Antibody replacements against a metallopeptidase family protein

The target was a metallopeptidase family protein from the Terrabacteria group.

Target sequence: MFSPSQITLDDFQELVEEALLTLPDEISSVMDNVAVTVAEHPSAAQRRAVRLKPGQALYGLYQGVPLTRRATNYGMVPPDRITIFMYPMVYNHHTPEAIRRQVRRTVLHEIGHHFGMDEDHLRRLGY

Starting antibody Fv, numbered sequentially along each chain: VH: EVQLVESGGGLVQPGGSLRLSCAASGYSFSSHAMNWVRQAPGKGLEWVGMIIILINKTRYNQKFKDRFTISVDKSKNTLYLQMNSLRAEDTAVYYCARLKVLDDQIVSDYWGQGTLVTVSS VL: DIQMTQSPSSLSASVGDRVTITCRASKTINNALAWYQQKPGKAPKLLIYSASSLYSGVPSRFSGSGSGTDFTLTISSLQPEDFATYYCQQSYSRTFTFGQGTKVEIK

Here is the predicted structure of the unmutated complex.
């Protein structure tokens, strides 16, 4: 167990990388062209894009064009991105194991919904 | 079944270069990490480095960071080790191994048979 | 880097003996310790992960214990097929490290 004040962004990135190794194959197989990044906090633009309410935590955000729209100009569009936010995560989860589990849940949710999976499907994958 | 087959080993002169390959089959290549481990004749195991294939992220034993490069070709399910500026002490059997997370530990759960690299004039 | 020191470097034992091999880390690695077995001319095989968890298909005569810096692999009743070299490995840090190995010879 560690405190949020003792974790660096590099430490957090390592936990995120390790969590990605626990993803179900169905999810990891569709992530080949998805960039995974970390940030300390959501930007103001990111908070506005999801209409984040005061007091709500945002653990991650998928930004990109749905696959059905992408088929017409895929080579001219930047890679999709998922950003995992450190401080929302570490203030609410206080062990490496808990953080890895929450990262996994966040990625399942963001990726699953982007690729059209409903909540029942996500639940079967372990969400 | 999971199979890992190394190739590309052989005799090379000091200062030379060599690229090793590890062909993987029987599992979802992109959803795992992989690493290279070497063993000099009569010696113990030495970790060379790893790649998290999903995000193309590498980590290296600092001893090798400027001379060895790990990469993948996802379309061929193949892991590579590019070795440059080879020295006699790089003579070893080179193993590729699949990495998996078990109970929050990263371990090598499947290994190839190894390929021998001999660096000698 | 975290250094891993195994003891002894080698040992000879008879079939049926209880064999104990130790591994010490230079810094705490909590329970992020694995044991591998390597027979002559073969690739290593995973035996134990997370210090004490038995990998699938590994005989129950193998067991692991310890946490922090001091770890032990035990073979409760040595069998002829257990002659091999045993390696501990930490995967707590960004860079993994192996112990130098312990060769177990059947007398």
């Amino acid at each position: 167990m560690f405190s949020p004040s003792q974790i660096t962004l590099d430490d957090f990135q390592e936990l995120v990388e390790e969590a990605l190794l626990t993803l179900p194959d169905e999810i990891s197989s569709v992530m080949d062209n998805v960039a995974v990044t970390v940030a300390e906090h959501p930007s103001a633009a990111q908070r506005r894009a999801v209409r984040l309410k005061p007091g709500q935590a945002l653990y991650g955000l998928y930004q990109g064009v749905p696959l059905t729209r992408r088929a017409t100009n895929y080579g001219m569009v930047p890679p999709d991105r998922i950003t995992i936010f450190m401080y929302p995560m570490v203030y609410n989860h206080h062990t490496p194991e808990a953080i890895r589990r929450q990262v996994r849940r966040t990625v399942l949710h963001e990726i699953g919904h982007h690729f059209g999976m409903d909540e029942d499907h996500l639940r079967r994958l372990g969400y | 079944e999971v199979q890992l087959v190394e190739s590309g080993g052989g005799l090379v002169q000091p200062g030379g270069s060599l690229r090793l390959s590890c062909a993987a089959s029987g599992y979802s290549f992109s959803s795992h990490a992989m690493n290279w481990v070497r063993q000099a004749p009569g010696k113990g195991l030495e970790w060379v480095g790893m790649i998290i294939i999903l995000i193309n992220k590498t980590r290296y034993n600092q001893k090798f960071k400027d001379r060895f490069t790990i990469s993948v070709d996802k379309s061929k399910n193949t892991l590579y080790l590019q070795m440059n500026s080879l020295r006699a002490e790089d003579t070893a059997v080179y193993y590729c191994a699949r990495l998996k997370v078990l109970d929050d530990q990263i371990v090598s759960d499947y290994w190839g048979q190894g390929t021998l690299v001999t660096v000698s004039s | 880097d975290i250094q891993m020191t195994q003891s002894p470097s080698s040992l000879s034992a008879s079939v049926g003996d209880r064999v104990t091999i130790t591994c010490r880390a230079s810094k705490t690695i909590n329970n992020a310790l694995a044991w591998y077995q390597q027979k002559p001319g073969k690739a290593p095989k995973l035996l134990i992960y997370s210090a004490s968890s038995l990998y699938s298909g590994v005989p129950s005569r193998f067991s692991g214990s310890g946490s922090g810096t001091d770890f032990t692999l035990t073979i409760s009743s040595l069998q002829p097929e257990d002659f091999a070299t045993y390696y501990c490995q930490q995967s707590y840090s960004r860079t993994f490290t192996f112990g130098q190995g312990t060769k177990v010879e059947i007398k």

All structures and outcomes described here were predicted by computation, and none was measured.

Design 1. Heavy L54N was predicted to impair binding. It put a polar amide in place of a hydrophobic side chain in CDR-H2. Neither antibody could be placed reliably on the target, so contacts could not explain the difference. The starting design remained the current lead.

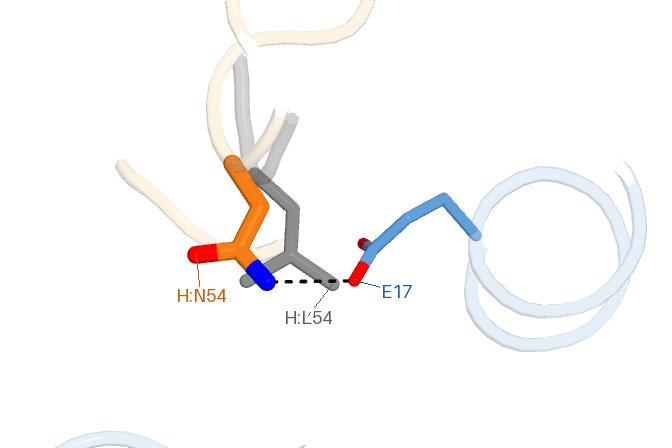
Heavy L54N near target Glu17, with the old binder laid onto the new pose, the old side chain in gray, the new one in orange and the target residue in blue. Only one of the repeated predictions is pictured each time, with dashes for its possible hydrogen bonds; some don't hold up in repeat predictions, and the text doesn't count them.

Design 2. Heavy S28V and D104H together were predicted to improve binding. A defined pose emerged, with heavy Val28 in CDR-H1 against target Asp25, while heavy His104 in CDR-H3 touched and hydrogen-bonded to target Glu97. Removing a negative charge near a glutamate may have helped, but neither replacement could be credited alone. Both were carried forward.

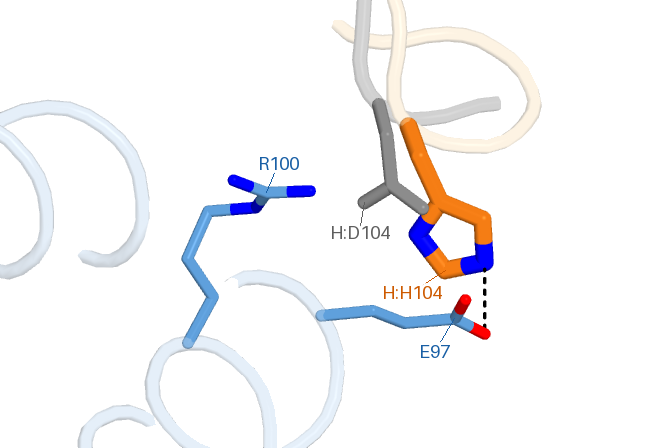
Heavy D104H with target Glu97 and Arg100.

Design 3. With heavy I52T and D103N, predicted binding was much weaker. In the current lead, heavy Ile52 rested against target Glu17, and heavy Asp103 had no consistent partner. The new pose was too uncertain to trace the loss to either position, and the pair was dropped.

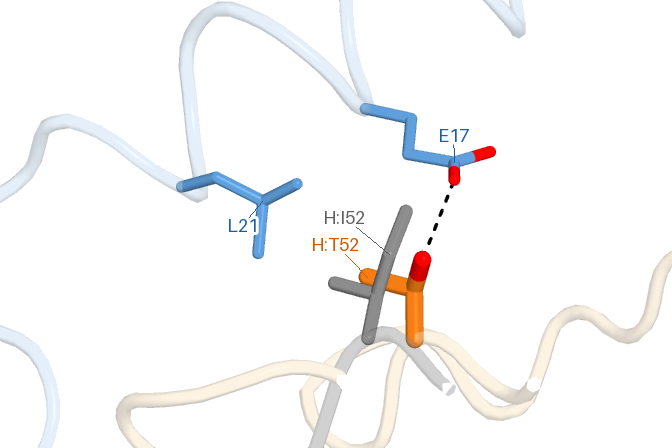
Heavy I52T with target Glu17 and Leu21.

Design 4. Heavy D103N alone was expected to give a weaker binder and was not kept. Neutralizing this CDR-H3 aspartate left no reliable pose. Since it had made no lasting target contact, the contacts offered no explanation.

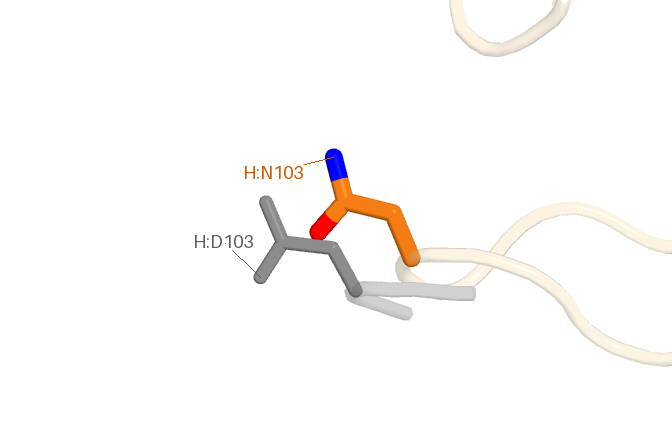
Heavy D103N, with no target residue close enough to draw.

Design 5. Heavy H32Y weakened the modelled interaction and was set aside. The CDR-H1 histidine had only grazed target Leu21. The larger tyrosine might have disturbed the loop's fit, but its pose was too uncertain to tell.

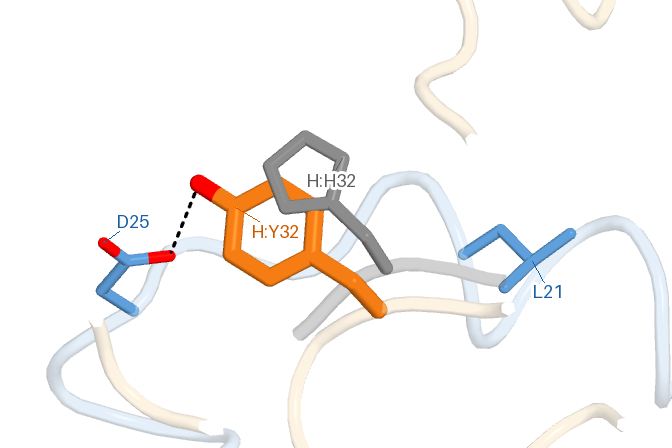
Heavy H32Y with target Leu21 and Asp25.

Design 6. Heavy L54V was predicted to bind far worse. The leucine had nestled against target Leu20, Ser28 and Met31, whereas the valine design found no dependable pose. The shorter side chain probably could not reach as well into this largely hydrophobic patch. Leucine stayed.

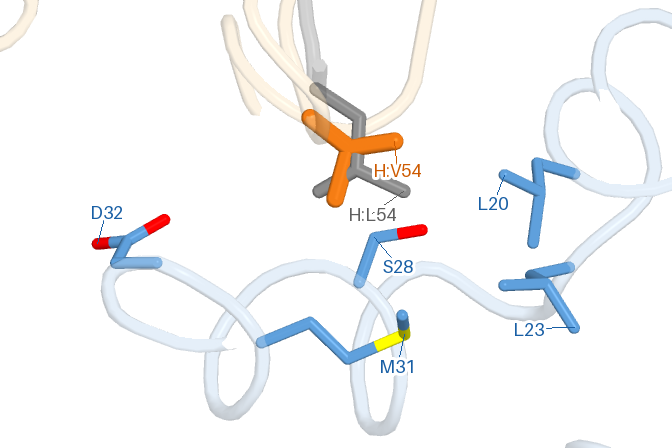
Heavy L54V with target Leu20, Leu23, Ser28, Met31 and Asp32.

Design 7. Heavy I52T alone made predicted binding stronger. Threonine lay against target Glu17 as isoleucine had, and a small side chain with a hydroxyl plausibly suited that acidic neighbor better. Light Arg94 gained a salt bridge to target Asp11, and heavy Val28 reached target Ser29. Meanwhile, heavy Lys57 lost its salt bridge to target Glu17, and heavy Leu54 and His104 stopped packing against target Ser28 and Glu97, respectively. This became the current lead, showing that a pair such as that in design 3 could conceal a useful replacement.

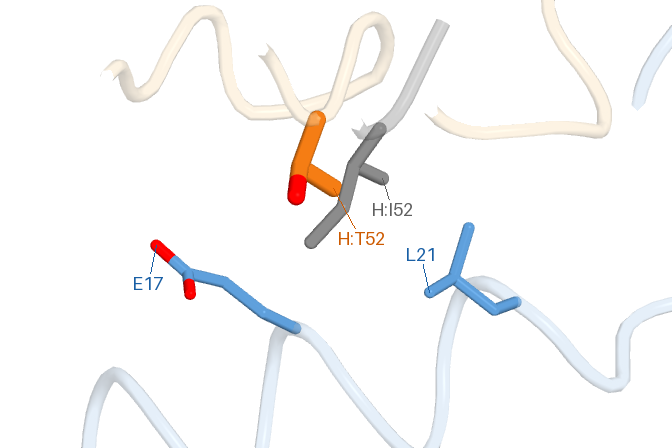
Heavy I52T with target Glu17 and Leu21.

Design 8. Heavy K57R was predicted to bind better and was carried forward. The CDR-H2 lysine had merely leaned on target Glu17. Arginine formed salt bridges with target Asp10 and Glu17 and packed against target Gln13 and Glu17. Its long reach and broad guanidinium group likely let it engage both acids on one face of the helix.

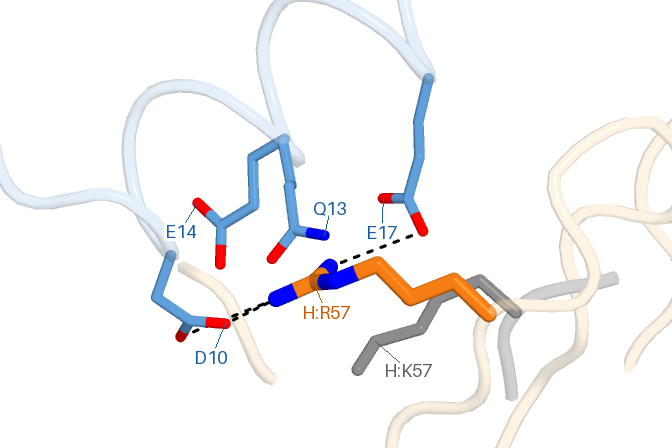
Heavy K57R with target Asp10, Gln13, Glu14 and Glu17.

Design 9. Heavy S30K with R59I was expected to be a much weaker binder. Heavy Ser30 had hydrogen-bonded to the backbone of target Ser28, whereas lysine touched target Ser29 and formed a salt bridge with target Asp32. Heavy Arg59 had contacted target Glu14 and paired with target Glu17, which isoleucine scarcely reached. Light Arg94 also shifted its salt bridges from target Asp11 and Glu14 to Glu17 and Glu18. Losing an arginine beside this acidic helix was a plausible cause, though it was not isolated. Neither replacement was kept.

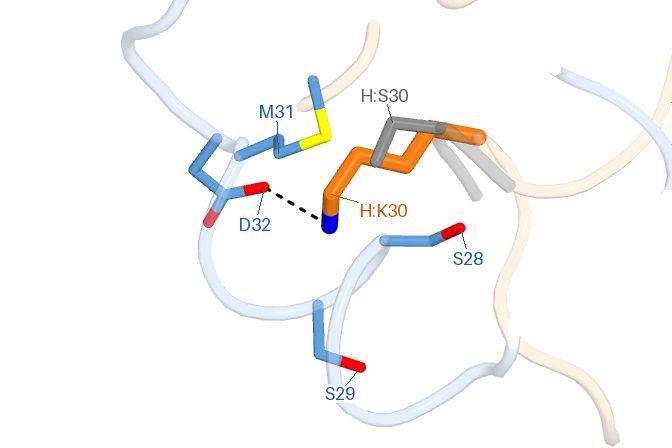
Heavy S30K with target Ser28, Ser29, Met31 and Asp32.

Design 10. Heavy H32Y, now alongside heavy Thr52 and Arg57, left predicted binding about the same. Histidine had brushed target Leu21, and tyrosine brushed both that residue and target Asp25. Heavy Ser31 gained a hydrogen bond to target Ser28 without evident benefit, and the current lead stood.

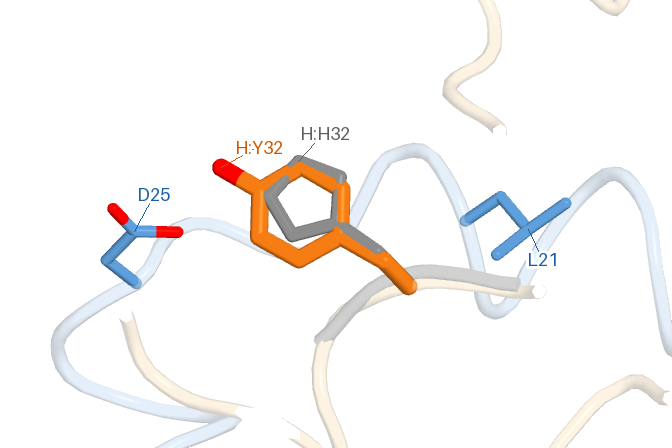
Heavy H32Y with target Leu21 and Asp25.

Design 11. With heavy V101T, the modelled interaction got stronger. The CDR-H3 valine had packed against target Leu21 and Thr22. Threonine instead hydrogen-bonded to the backbone of target Leu21, suggesting that a hydroxyl on a similarly shaped side chain was useful here. Heavy Val28 and Ile55 gained contacts with target Asp32 and Glu17, respectively, and the heavy Ser31 backbone bonded to target Ser28. Heavy Ala33 lost touch with target Leu21, as did light Arg94 with target Asp11. This became the current lead.

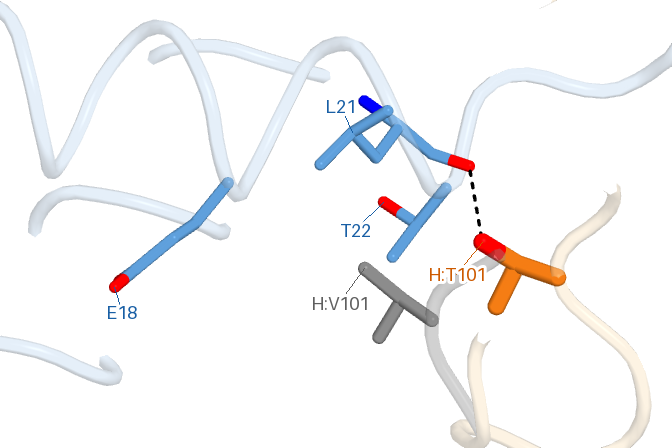
Heavy V101T with target Glu18, Leu21 and Thr22.

Design 12. Heavy D103N made no appreciable difference to predicted binding and was not adopted. Neither side chain engaged the target consistently. The penalty in design 4 apparently depended on the surrounding sequence.

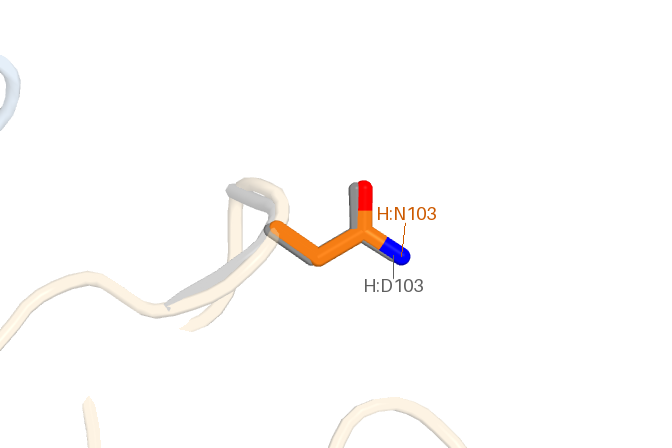
Heavy D103N, with no target residue near enough to show.

Design 13. Heavy R57S was predicted to impair binding greatly. Serine hydrogen-bonded to target Gln13 and Glu17, but arginine's salt bridges to target Asp10 and Glu17 were gone. So were the hydrogen bonds from heavy Thr52 to target Glu17 and from the heavy Ser31 backbone to target Ser28. New packing elsewhere seemed unable to make up for the missing charge and reach, and arginine stayed.

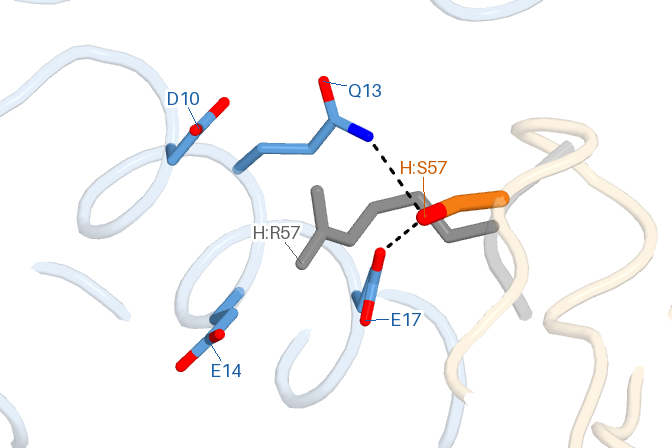
Heavy R57S with target Asp10, Gln13, Glu14 and Glu17.

Design 14. Heavy H32Y with R57S was predicted to bind far worse and was discarded. Tyrosine hydrogen-bonded to target Asp25, which histidine had only skimmed, while serine offered just a hydrogen bond to target Glu17 in place of the salt bridges. Heavy Thr52 also lost its hydrogen bond to target Glu17 and its contact with target Leu21. The tyrosine evidently did not rescue the loss of arginine.

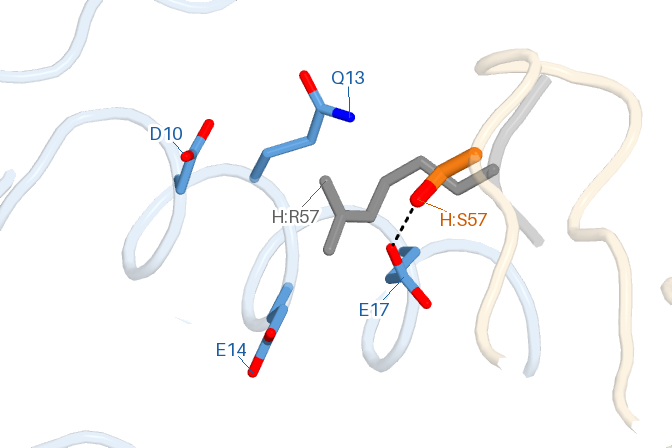
Heavy R57S in the design also carrying heavy H32Y, with target Asp10, Gln13, Glu14 and Glu17.

Design 15. Light T95P made predicted binding much weaker and was not kept. Neither residue at this CDR-L3 position held a target contact. Heavy Arg59 even gained salt bridges to target Asp10 and Glu14, although heavy Ser31 lost its backbone bond to target Ser28 and heavy Ile55 left target Glu17. These mixed changes did not readily explain the result. Proline may have constrained the loop beside light Arg94.

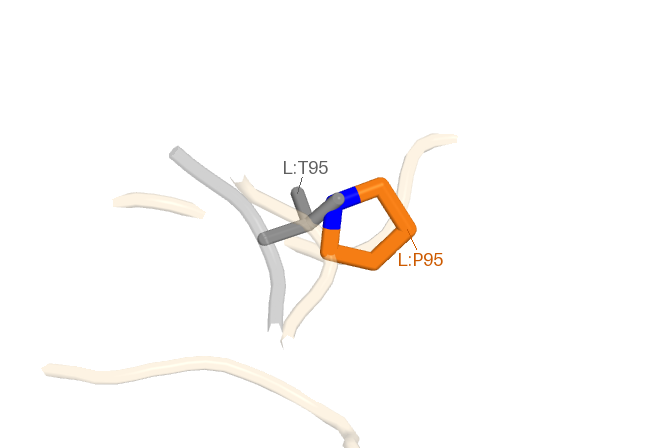
Light T95P, with no target residue close enough to draw.

Design 16. With heavy H32Y alone, the modelled interaction got far weaker. Tyrosine turned histidine's faint contact with target Asp25 into a hydrogen bond, but heavy Lys100 lost its salt bridge to that same aspartate. The heavy Ser31 backbone bond to target Ser28 and the heavy Thr52 contact with target Leu21 also disappeared. Tyrosine may have competed with the lysine once heavy Thr101 was present, which would fit its neutral effect in design 10. Histidine stayed.

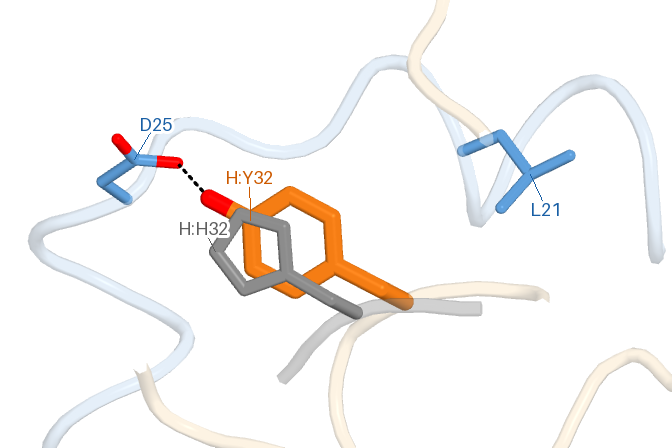
Heavy H32Y with target Leu21 and Asp25.

Design 17. Heavy R57S with D103N was expected to be a far weaker binder and was dropped. No trustworthy pose remained. Given designs 12 and 13, losing the arginine's salt bridges to target Asp10 and Glu17 was the likelier cause.

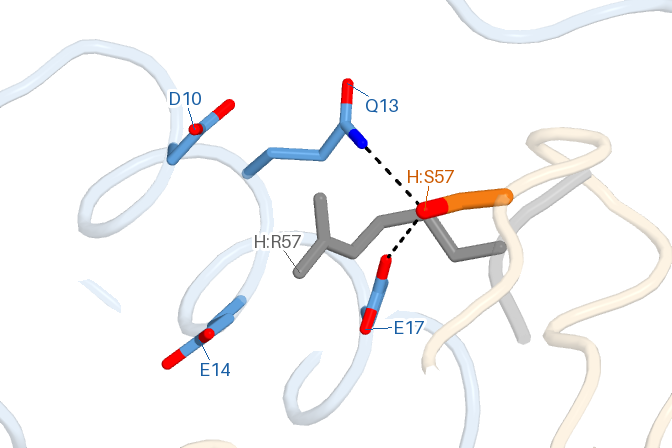
Heavy R57S in the design also carrying heavy D103N, with target Asp10, Gln13, Glu14 and Glu17.

The best overall was design 11, carrying heavy S28V, I52T, K57R, V101T and D104H. It was predicted to bind far better than the starting antibody, with a confidently modelled interface.

Final sequence: VH: EVQLVESGGGLVQPGGSLRLSCAASGYVFSSHAMNWVRQAPGKGLEWVGMITILINRTRYNQKFKDRFTISVDKSKNTLYLQMNSLRAEDTAVYYCARLKTLDHQIVSDYWGQGTLVTVSS VL: DIQMTQSPSSLSASVGDRVTITCRASKTINNALAWYQQKPGKAPKLLIYSASSLYSGVPSRFSGSGSGTDFTLTISSLQPEDFATYYCQQSYSRTFTFGQGTKVEIK

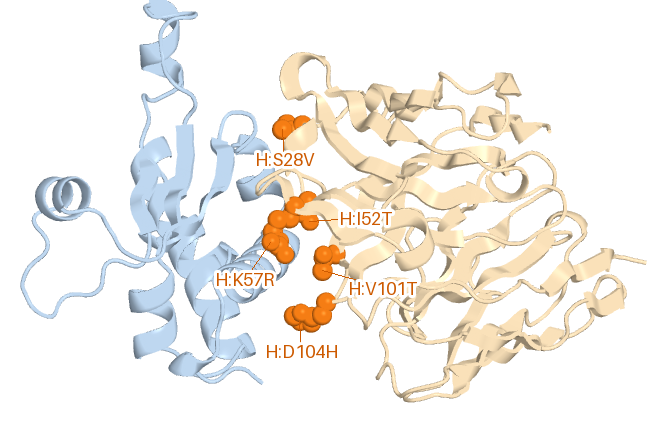
The whole final complex, with the target in pale blue, the binder in pale orange and the side chains that differ from the start as orange spheres.

The predictions favored long, positively charged side chains facing the target's acids: heavy Arg57 at target Asp10 and Glu17, heavy Arg59 at target Glu17, heavy Lys100 at target Asp25, and light Arg94 at target Glu14. The evidence was clearest at heavy position 57, where arginine outperformed both lysine and serine.

They also favored hydrophobic bulk in CDR-H2. Heavy Leu54 met target Met31 and made a backbone-to-backbone hydrogen bond with target Val36, while heavy Ile55 covered target Val16, Leu20 and Val36. Small hydroxyl-bearing side chains suited heavy positions 52 and 101, bonding to target Glu17 and the target Leu21 backbone, respectively. In CDR-H1, compact heavy Val28, Ser30 and Ser31 engaged target Ser28, Ser29 and Asp32.

The predictions argued against serine at heavy 57, valine or asparagine at heavy 54, proline at light 95, and heavy S30K combined with R59I. Tyrosine at heavy 32 and asparagine at heavy 103 were neutral at best, with effects that depended on the rest of the design.